Interviewer: The target is a terminase large subunit domain-containing protein from Actinomycetes: MATGPGLSAKQIDSIVEASAFLNIWEGSVRSGKTIASLLRWLGYVADPPSGGELVMVGRTRDSLARNVFGPLMNPDVFGGIAQDVHYTSGAPTATVLGRTVHALGANDAQAEPKVRGLTCAGAYVDEATTLPKSFFDQLTARCSVPGSKIFGTTLPPCPHPRTERPRTALRRPDGPPVPHPQQEGEHP

The starting design is a 66-residue minibinder: MDEIEKLAKDLEEGKKADGKTRKERFDRVAENIAEVIAEKPDGDLSPEERRRLYEIFEEALAFLKE

Modelled complex:
């Protein structure tokens, strides 16, 4: 499974069907991108594909707790939703909207082996460009449940150009790939 | 505020829909809220606008969980 920047529309459709759908949000740290990506993640966690596990990843478990779970559990930021997110810093799992979610720090020596043993229905990735490339590639490979998706953030400029999709514009990636090459270059 | 009022209208229309169409409409509202937040730089949304967006999102999320 390949996750490469600069891919054609046909290649993206094939990758999405065979691998995780990527929704990577790029912008400054003080933009709304982190909040927006977490809102999309929460909407996904509310009704995820069956048959796989949910994962949230940061550079370390501590950075994940501070940068992601802190805001998620802060009612000044997420209002009433914060009461449905439970995480104790350092713990291997969190509860998000009543669902168990693995909490991983990608720099932990145990993180990549743990991901290798999972089948994931979805993942959230904090600051994807700060993660070891091998860990990110493994996480992408393990998001193998049909319809699985990855949400997350990156800092600009993104080292993975992402086929020039600067936001989560792919709202319906679960549909079949564009089935015929004759749509190549066609505009809707 | 026009985008926010459109989202509020879409939410209210979703409440009138039945079955799977309701969930699809609420999922779309949640997605559109995230897009509004992503497309606006810090400071472009007033505190009132942010509060309104989160209220709409919380309602949509509650329906998605059902």
């Amino acid at each position: 499974m390949a996750t490469g920047p600069g891919l054609s529309a046909k290649q993206i459709d094939s990758i999405v069907e065979a691998s995780a759908f990527l929704n990577i949000w790029e912008g400054s740290v003080r933009s709304g991108k982190t909040i927006a990506s977490l809102l999309r993640w929460l909407g996904y966690v509310a009704d995820p594909p069956s048959g796989g596990e949910l994962v949230m990843v940061g550079r370390t478990r501590d950075s994940l707790a501070r940068n992601v779970f802190g805001p998620l559990m802060n009612p000044d930021v997420f209002g009433g939703i914060a009461q449905d997110v439970h995480y104790t810093s350092g713990a291997p799992t969190a509860t998000v909207l009543g669902r168990t979610v693995h909490a991983l720090g990608a720099n932990d020596a145990q993180a990549e082996p743990k991901v290798r043993g999972l089948t994931c229905a979805g993942a959230y990735v904090d600051e994807a460009t700060t993660l070891p490339k091998s860990f990110f590639d493994q996480l992408t490979a393990r998001c193998s449940v049909p319809g699985s998706k990855i949400f997350g953030t990156t800092l600009p400029p993104c080292p993975h150009p992402r086929t020039e999709r600067p936001r989560t514009a792919l709202r319906r990636p679960d549909g079949p790939p564009v089935p015929h090459p004759q749509q190549e270059g066609e505009h809707p | 505020m026009d985008e926010i009022e459109k989202l509020a209208k879409d939410l209210e229309e979703g409440k009138k829909a039945d079955g799977k169409t309701r969930k699809e409409r609420f999922d779309r509202v949640a997605e559109n809220i995230a897009e509004v937040i992503a497309e606006k730089p810090d400071g472009d949304l007033s505190p009132e606008e942010r509060r309104r967006l989160y209220e709409i999102f919380e309602e949509a999320l509650a329906f998605l969980k059902e």

How does it sit?

Designer: Its second and third helices face a largely helical site. On helix 2, E31 meets target R40 and R171, A34 meets target A36 and R40, and I37 meets target I35. On helix 3, Y54, F57, L61 and L64 cover target V77, L39, L42, I81, L97 and G43, while E58 hydrogen-bonds to the backbone of target G80. All structures and binding effects here come from computation, not measurement.

Interviewer: I need a binder at least as good as this. Does R28W/L61Y clear that bar?

Designer: No, it is predicted to fall short. Binder R28 has no stable contact, while L61 rests on target I81 and L97. The mutant cannot be placed reliably, and either substitution could be responsible.

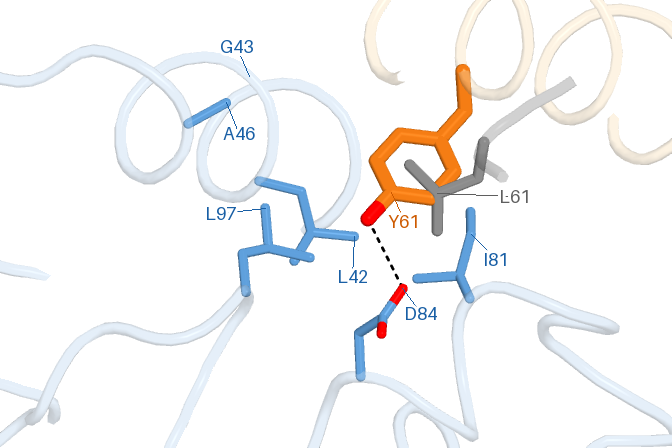
L61Y near target L42, I81 and L97, with the old side chain gray, the new one orange and target residues blue. These views use one predicted model apiece and draw its polar contacts as dashes; only those that persist from model to model count as bonds in the text.

Interviewer: Consider Y54W/L61F. Does it raise, lower or preserve binding?

Designer: It lowers predicted binding, and the placement is uncertain. Both side chains grow, so crowding is possible at target V77 or around target I81 and L97.

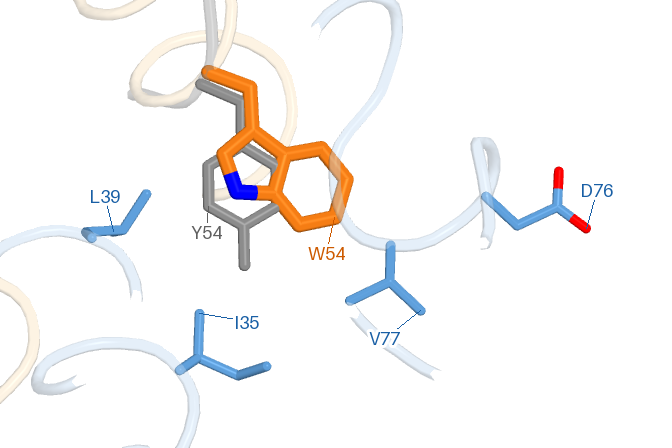
Y54W overlaid on the earlier pose, near target L39 and V77.

Interviewer: Would F57A make the binder worse or better?

Designer: Worse, by prediction, with no dependable pose. Alanine removes the ring lying against target L39, L42 and I81, probably leaving that hydrophobic patch underfilled.

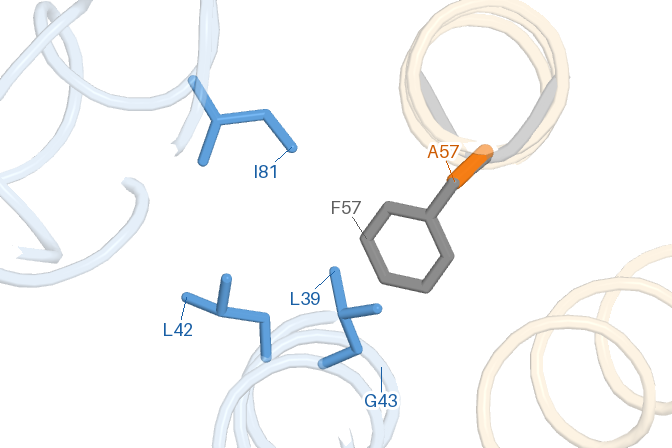
F57A overlaid on the earlier pose, near target L39, L42 and I81.

Interviewer: Does I37F at least match the incumbent, our best so far?

Designer: Yes, it is predicted to surpass it. Isoleucine touches target I35, while phenylalanine also reaches target A36 and L39, plausibly burying more nonpolar surface. This mutant becomes the incumbent.

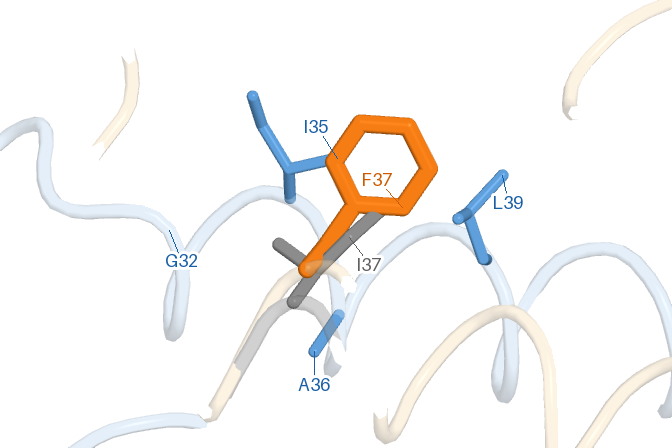
I37F beside target I35, A36 and L39.

Interviewer: What does A38E/L64Y do to binding?

Designer: It lowers it sharply in the model. Binder A38 only grazes the target, whereas glutamate hydrogen-bonds to target W25 and contacts K33 and A36. But tyrosine loses leucine's contact with target G43. Binder K23 also loses its salt bridge to target D47, and binder K65 leaves target A46. A new hydrogen bond does not guarantee a net gain.

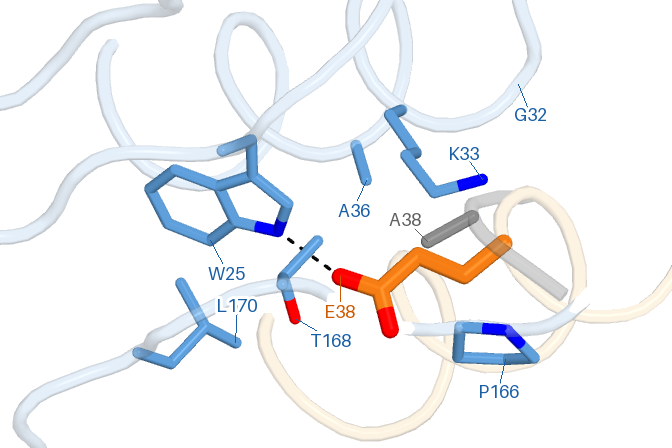
A38E beside target W25, K33 and A36.

Interviewer: Would E31W/Y54R be better or worse?

Designer: Predicted worse, and the binder shifts. Tryptophan touches target N23, R40 and F151 but forfeits the salt bridge to target R171. Arginine lies against target F78 and G79, losing tyrosine's contact and backbone hydrogen bond with target V77. Either loss could matter.

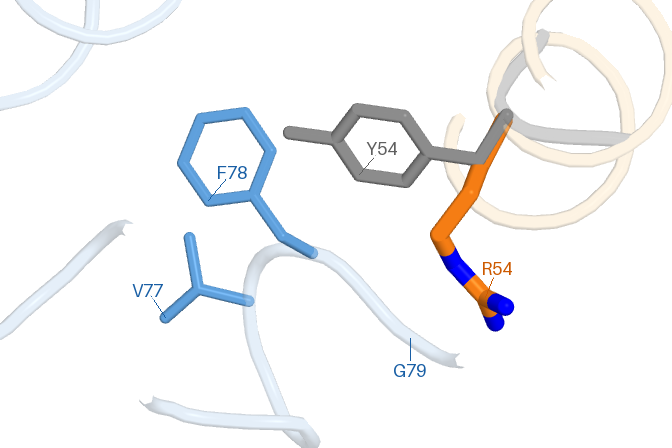
Y54R near target V77, F78 and G79, with the old binder overlaid on the new pose.

Interviewer: Does E35S/F57L hold up against the incumbent?

Designer: No, it is predicted to fall far short, without a trustworthy pose. Binder E35 only brushes target R171, so I suspect leucine covers target L39, L42 and I81 less well than phenylalanine, though the pair cannot establish that.

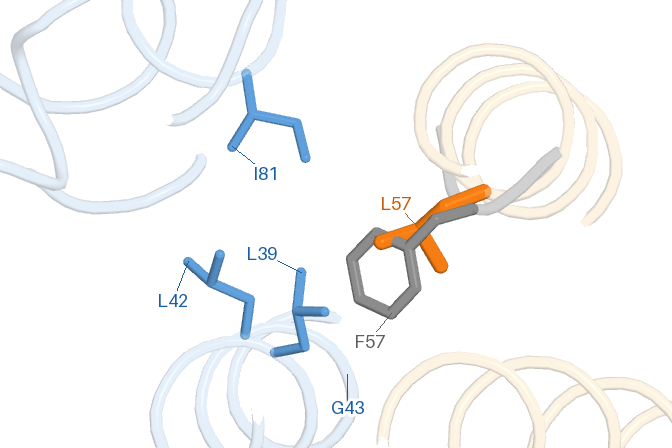
F57L overlaid on the earlier pose, near target L39, L42 and I81.

Interviewer: Consider K23H/A34V. Does binding rise, fall or hold?

Designer: Predicted binding falls steeply, and the placement is unresolved. Histidine is a poor replacement for lysine's salt bridge to target D47, and branched valine may crowd target A36 and R40.

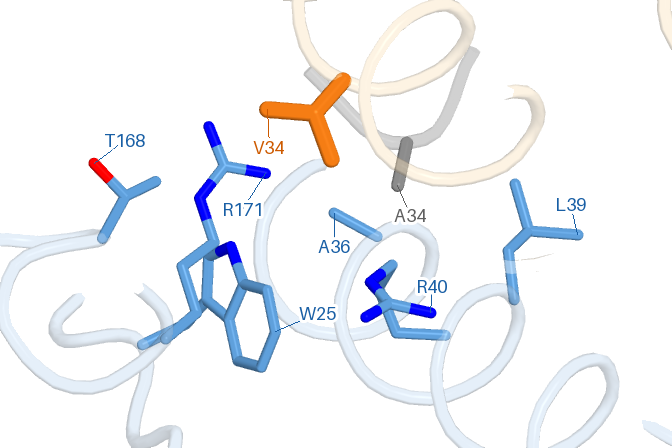
A34V overlaid on the earlier pose, near target A36 and R40.

Interviewer: Would E31D help or hurt?

Designer: It is expected to hurt. The shorter acid forms a salt bridge with target R40 instead of R171, and binder K23 sits less closely against target D47. Reach may matter as well as charge.

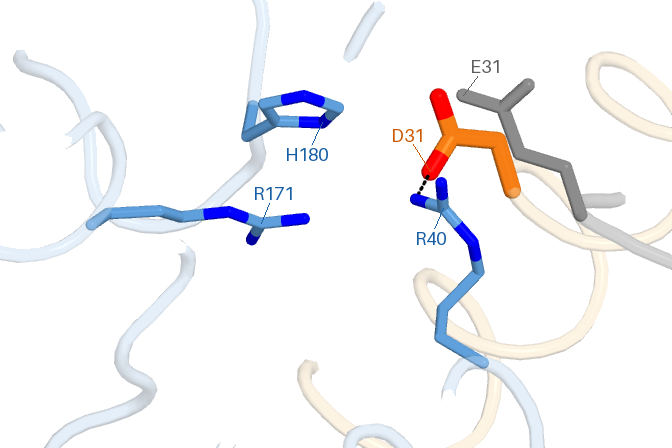
E31D beside target R40 and R171.

Interviewer: Does E31D/R50N clear the bar?

Designer: No, it is predicted to fall short. Aspartate pairs with target R40 and R167, and asparagine drops arginine's faint contact with target V77. Binder A34 also loses target R40, and binder L61 loses target L97. Since E31D fares worse alone, R50N need not be the cause.

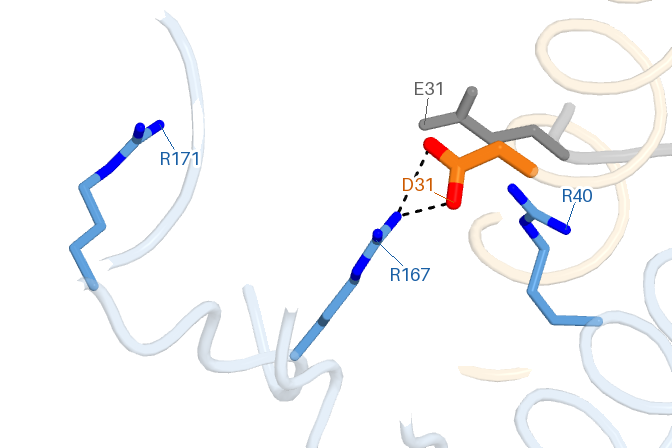
E31D among target R40, R167 and R171.

Interviewer: How does F37Y/D42Y affect binding?

Designer: It lowers it greatly in the prediction, leaving no reliable pose. Position 37 gains a hydroxyl beside nonpolar target I35, A36 and L39. Binder loop residue D42, which skims target R30, S31 and G32, becomes bulky. Either could be costly.

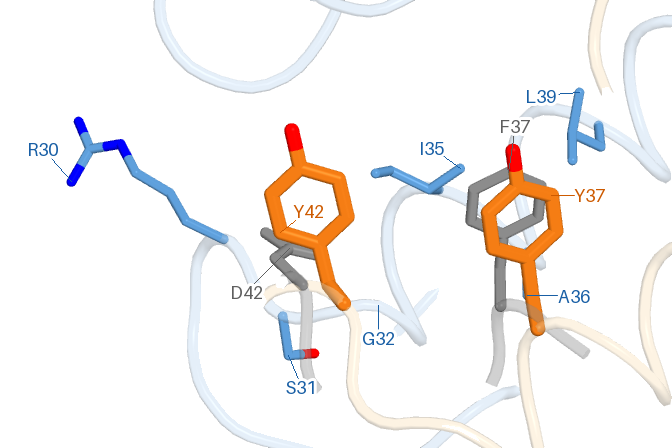
F37Y/D42Y overlaid on the earlier pose, near target R30, S31, I35 and L39.

Interviewer: Would A34R be worse or better?

Designer: Much worse, as modelled, with no settled placement. Alanine tucks against target A36 and R40. Arginine probably lacks room there and brings like charges together.

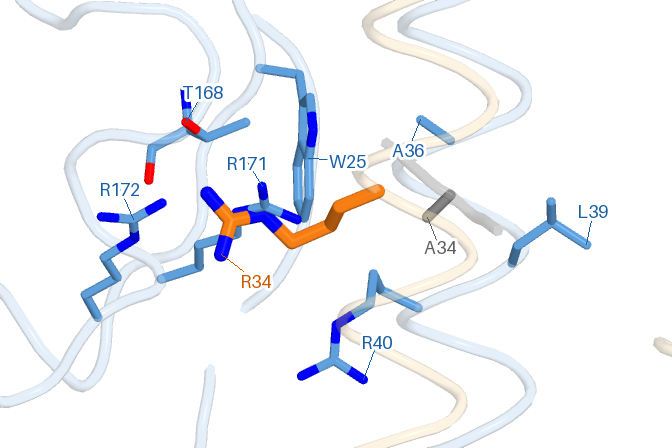
A34R overlaid on the earlier pose, near target A36, R40 and R171.

Interviewer: Is Y54D at least as good as the incumbent?

Designer: No, it is predicted to be far weaker. Tyrosine lies against target V77 and F78 and hydrogen-bonds to the V77 backbone, while aspartate holds no lasting contact. The binder shifts, and its A34, L61 and K65 lose target R40, L97 and A46, respectively. The tyrosine seems to anchor the pose.

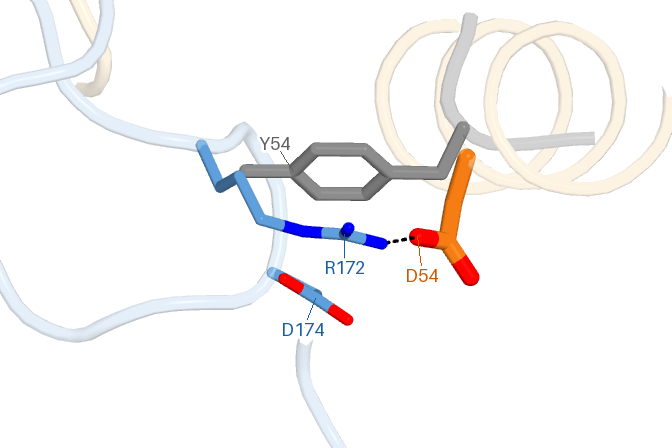
Y54D near target R172 and D174, with the old binder overlaid on the new pose.

Interviewer: Consider L64F. Does it raise, lower or preserve binding?

Designer: It lowers computed binding. Leucine rests on target G43, whereas the ring meets target A46, which binder K65 no longer touches. The larger side chain may displace its neighbour.

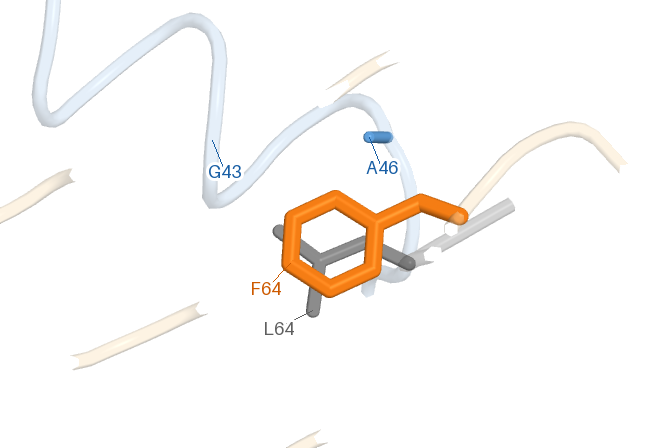
L64F beside target G43 and A46.

Interviewer: Would Y54F/F57A improve things or worsen them?

Designer: Worsen them, by prediction. F54 contacts target I35, L39, V77 and F78 but lacks the hydrogen-bonding hydroxyl, and A57 scarcely reaches target L39 and I81. Binder E58 loses its bond to target G80, and binder L61 loses target L97. F57A already fares worse alone, so Y54F's own effect is unclear.

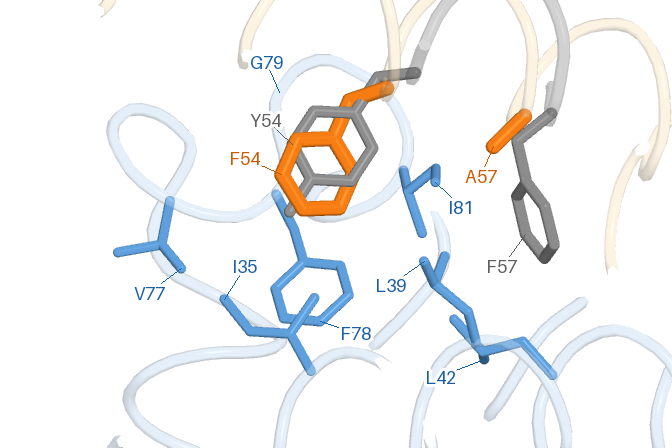
Y54F/F57A among target L39, L42, V77, F78 and I81.

Interviewer: Does F37L/Y54K meet the bar?

Designer: No, it is predicted to miss by a wide margin, and its pose is uncertain. It removes the rings facing target I35, A36 and L39 and target V77 and F78, probably thinning the hydrophobic contact.

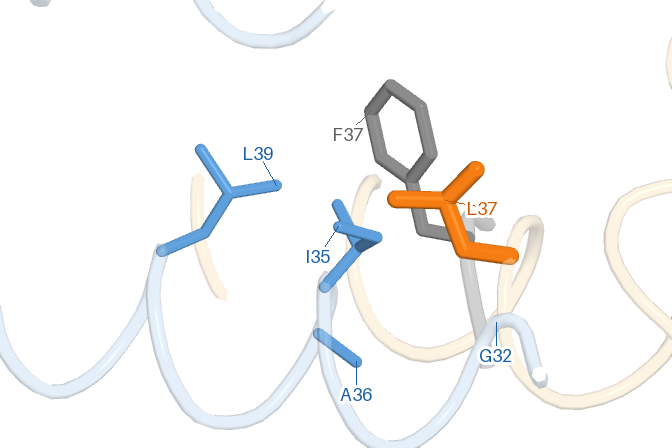
F37L overlaid on the earlier pose, near target I35, A36 and L39.

Interviewer: Consider E35D/E58H. Does binding rise, fall or hold?

Designer: Predicted binding rises greatly, making this the incumbent. Aspartate gives up a marginal contact with target R171. Histidine stays against target G80 and I81 but trades the G80 backbone hydrogen bond for one to target D84, and binder Y54 gains target I81. Replacing an acid near D84 with a hydrogen-bond donor plausibly helps, though neither substitution is tested alone.

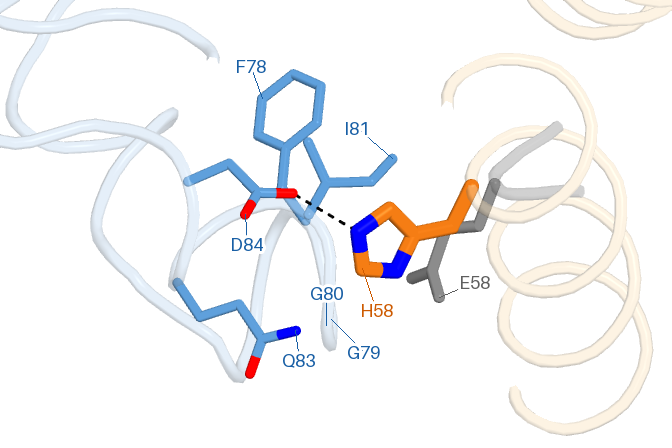
E58H beside target G80, I81 and D84.

Interviewer: Which design is best overall?

Designer: The one carrying E35D/I37F/E58H, with a confidently modelled interface and far better predicted binding than the start: MDEIEKLAKDLEEGKKADGKTRKERFDRVAENIADVFAEKPDGDLSPEERRRLYEIFHEALAFLKE

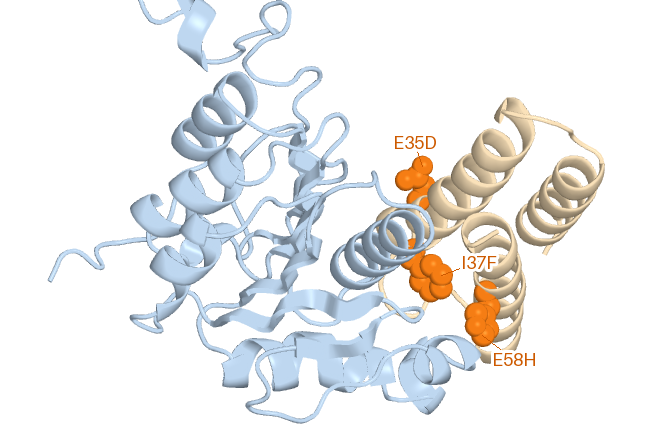
The final complex, target pale blue and binder pale orange, with side chains that differ from the start as orange spheres.

Interviewer: What does this target want from a binder?

Designer: The predictions favor an aromatic core: binder F37 on target I35 and L39, F57 on target L39, L42 and I81, and Y54 on target V77 and F78, with its backbone hydrogen bond. Around it, they favor a small residue at binder position 34 and leucines at 61 and 64. The favored polar pairs are binder K23 with target D47, binder E31 with target R40 in the final model, and binder H58 with target D84.

They argue against shrinking F57, shortening E31, placing charge at 54, or adding bulk at 34 or 64. Aromatics at 61 also look unpromising, though that evidence comes only from paired substitutions.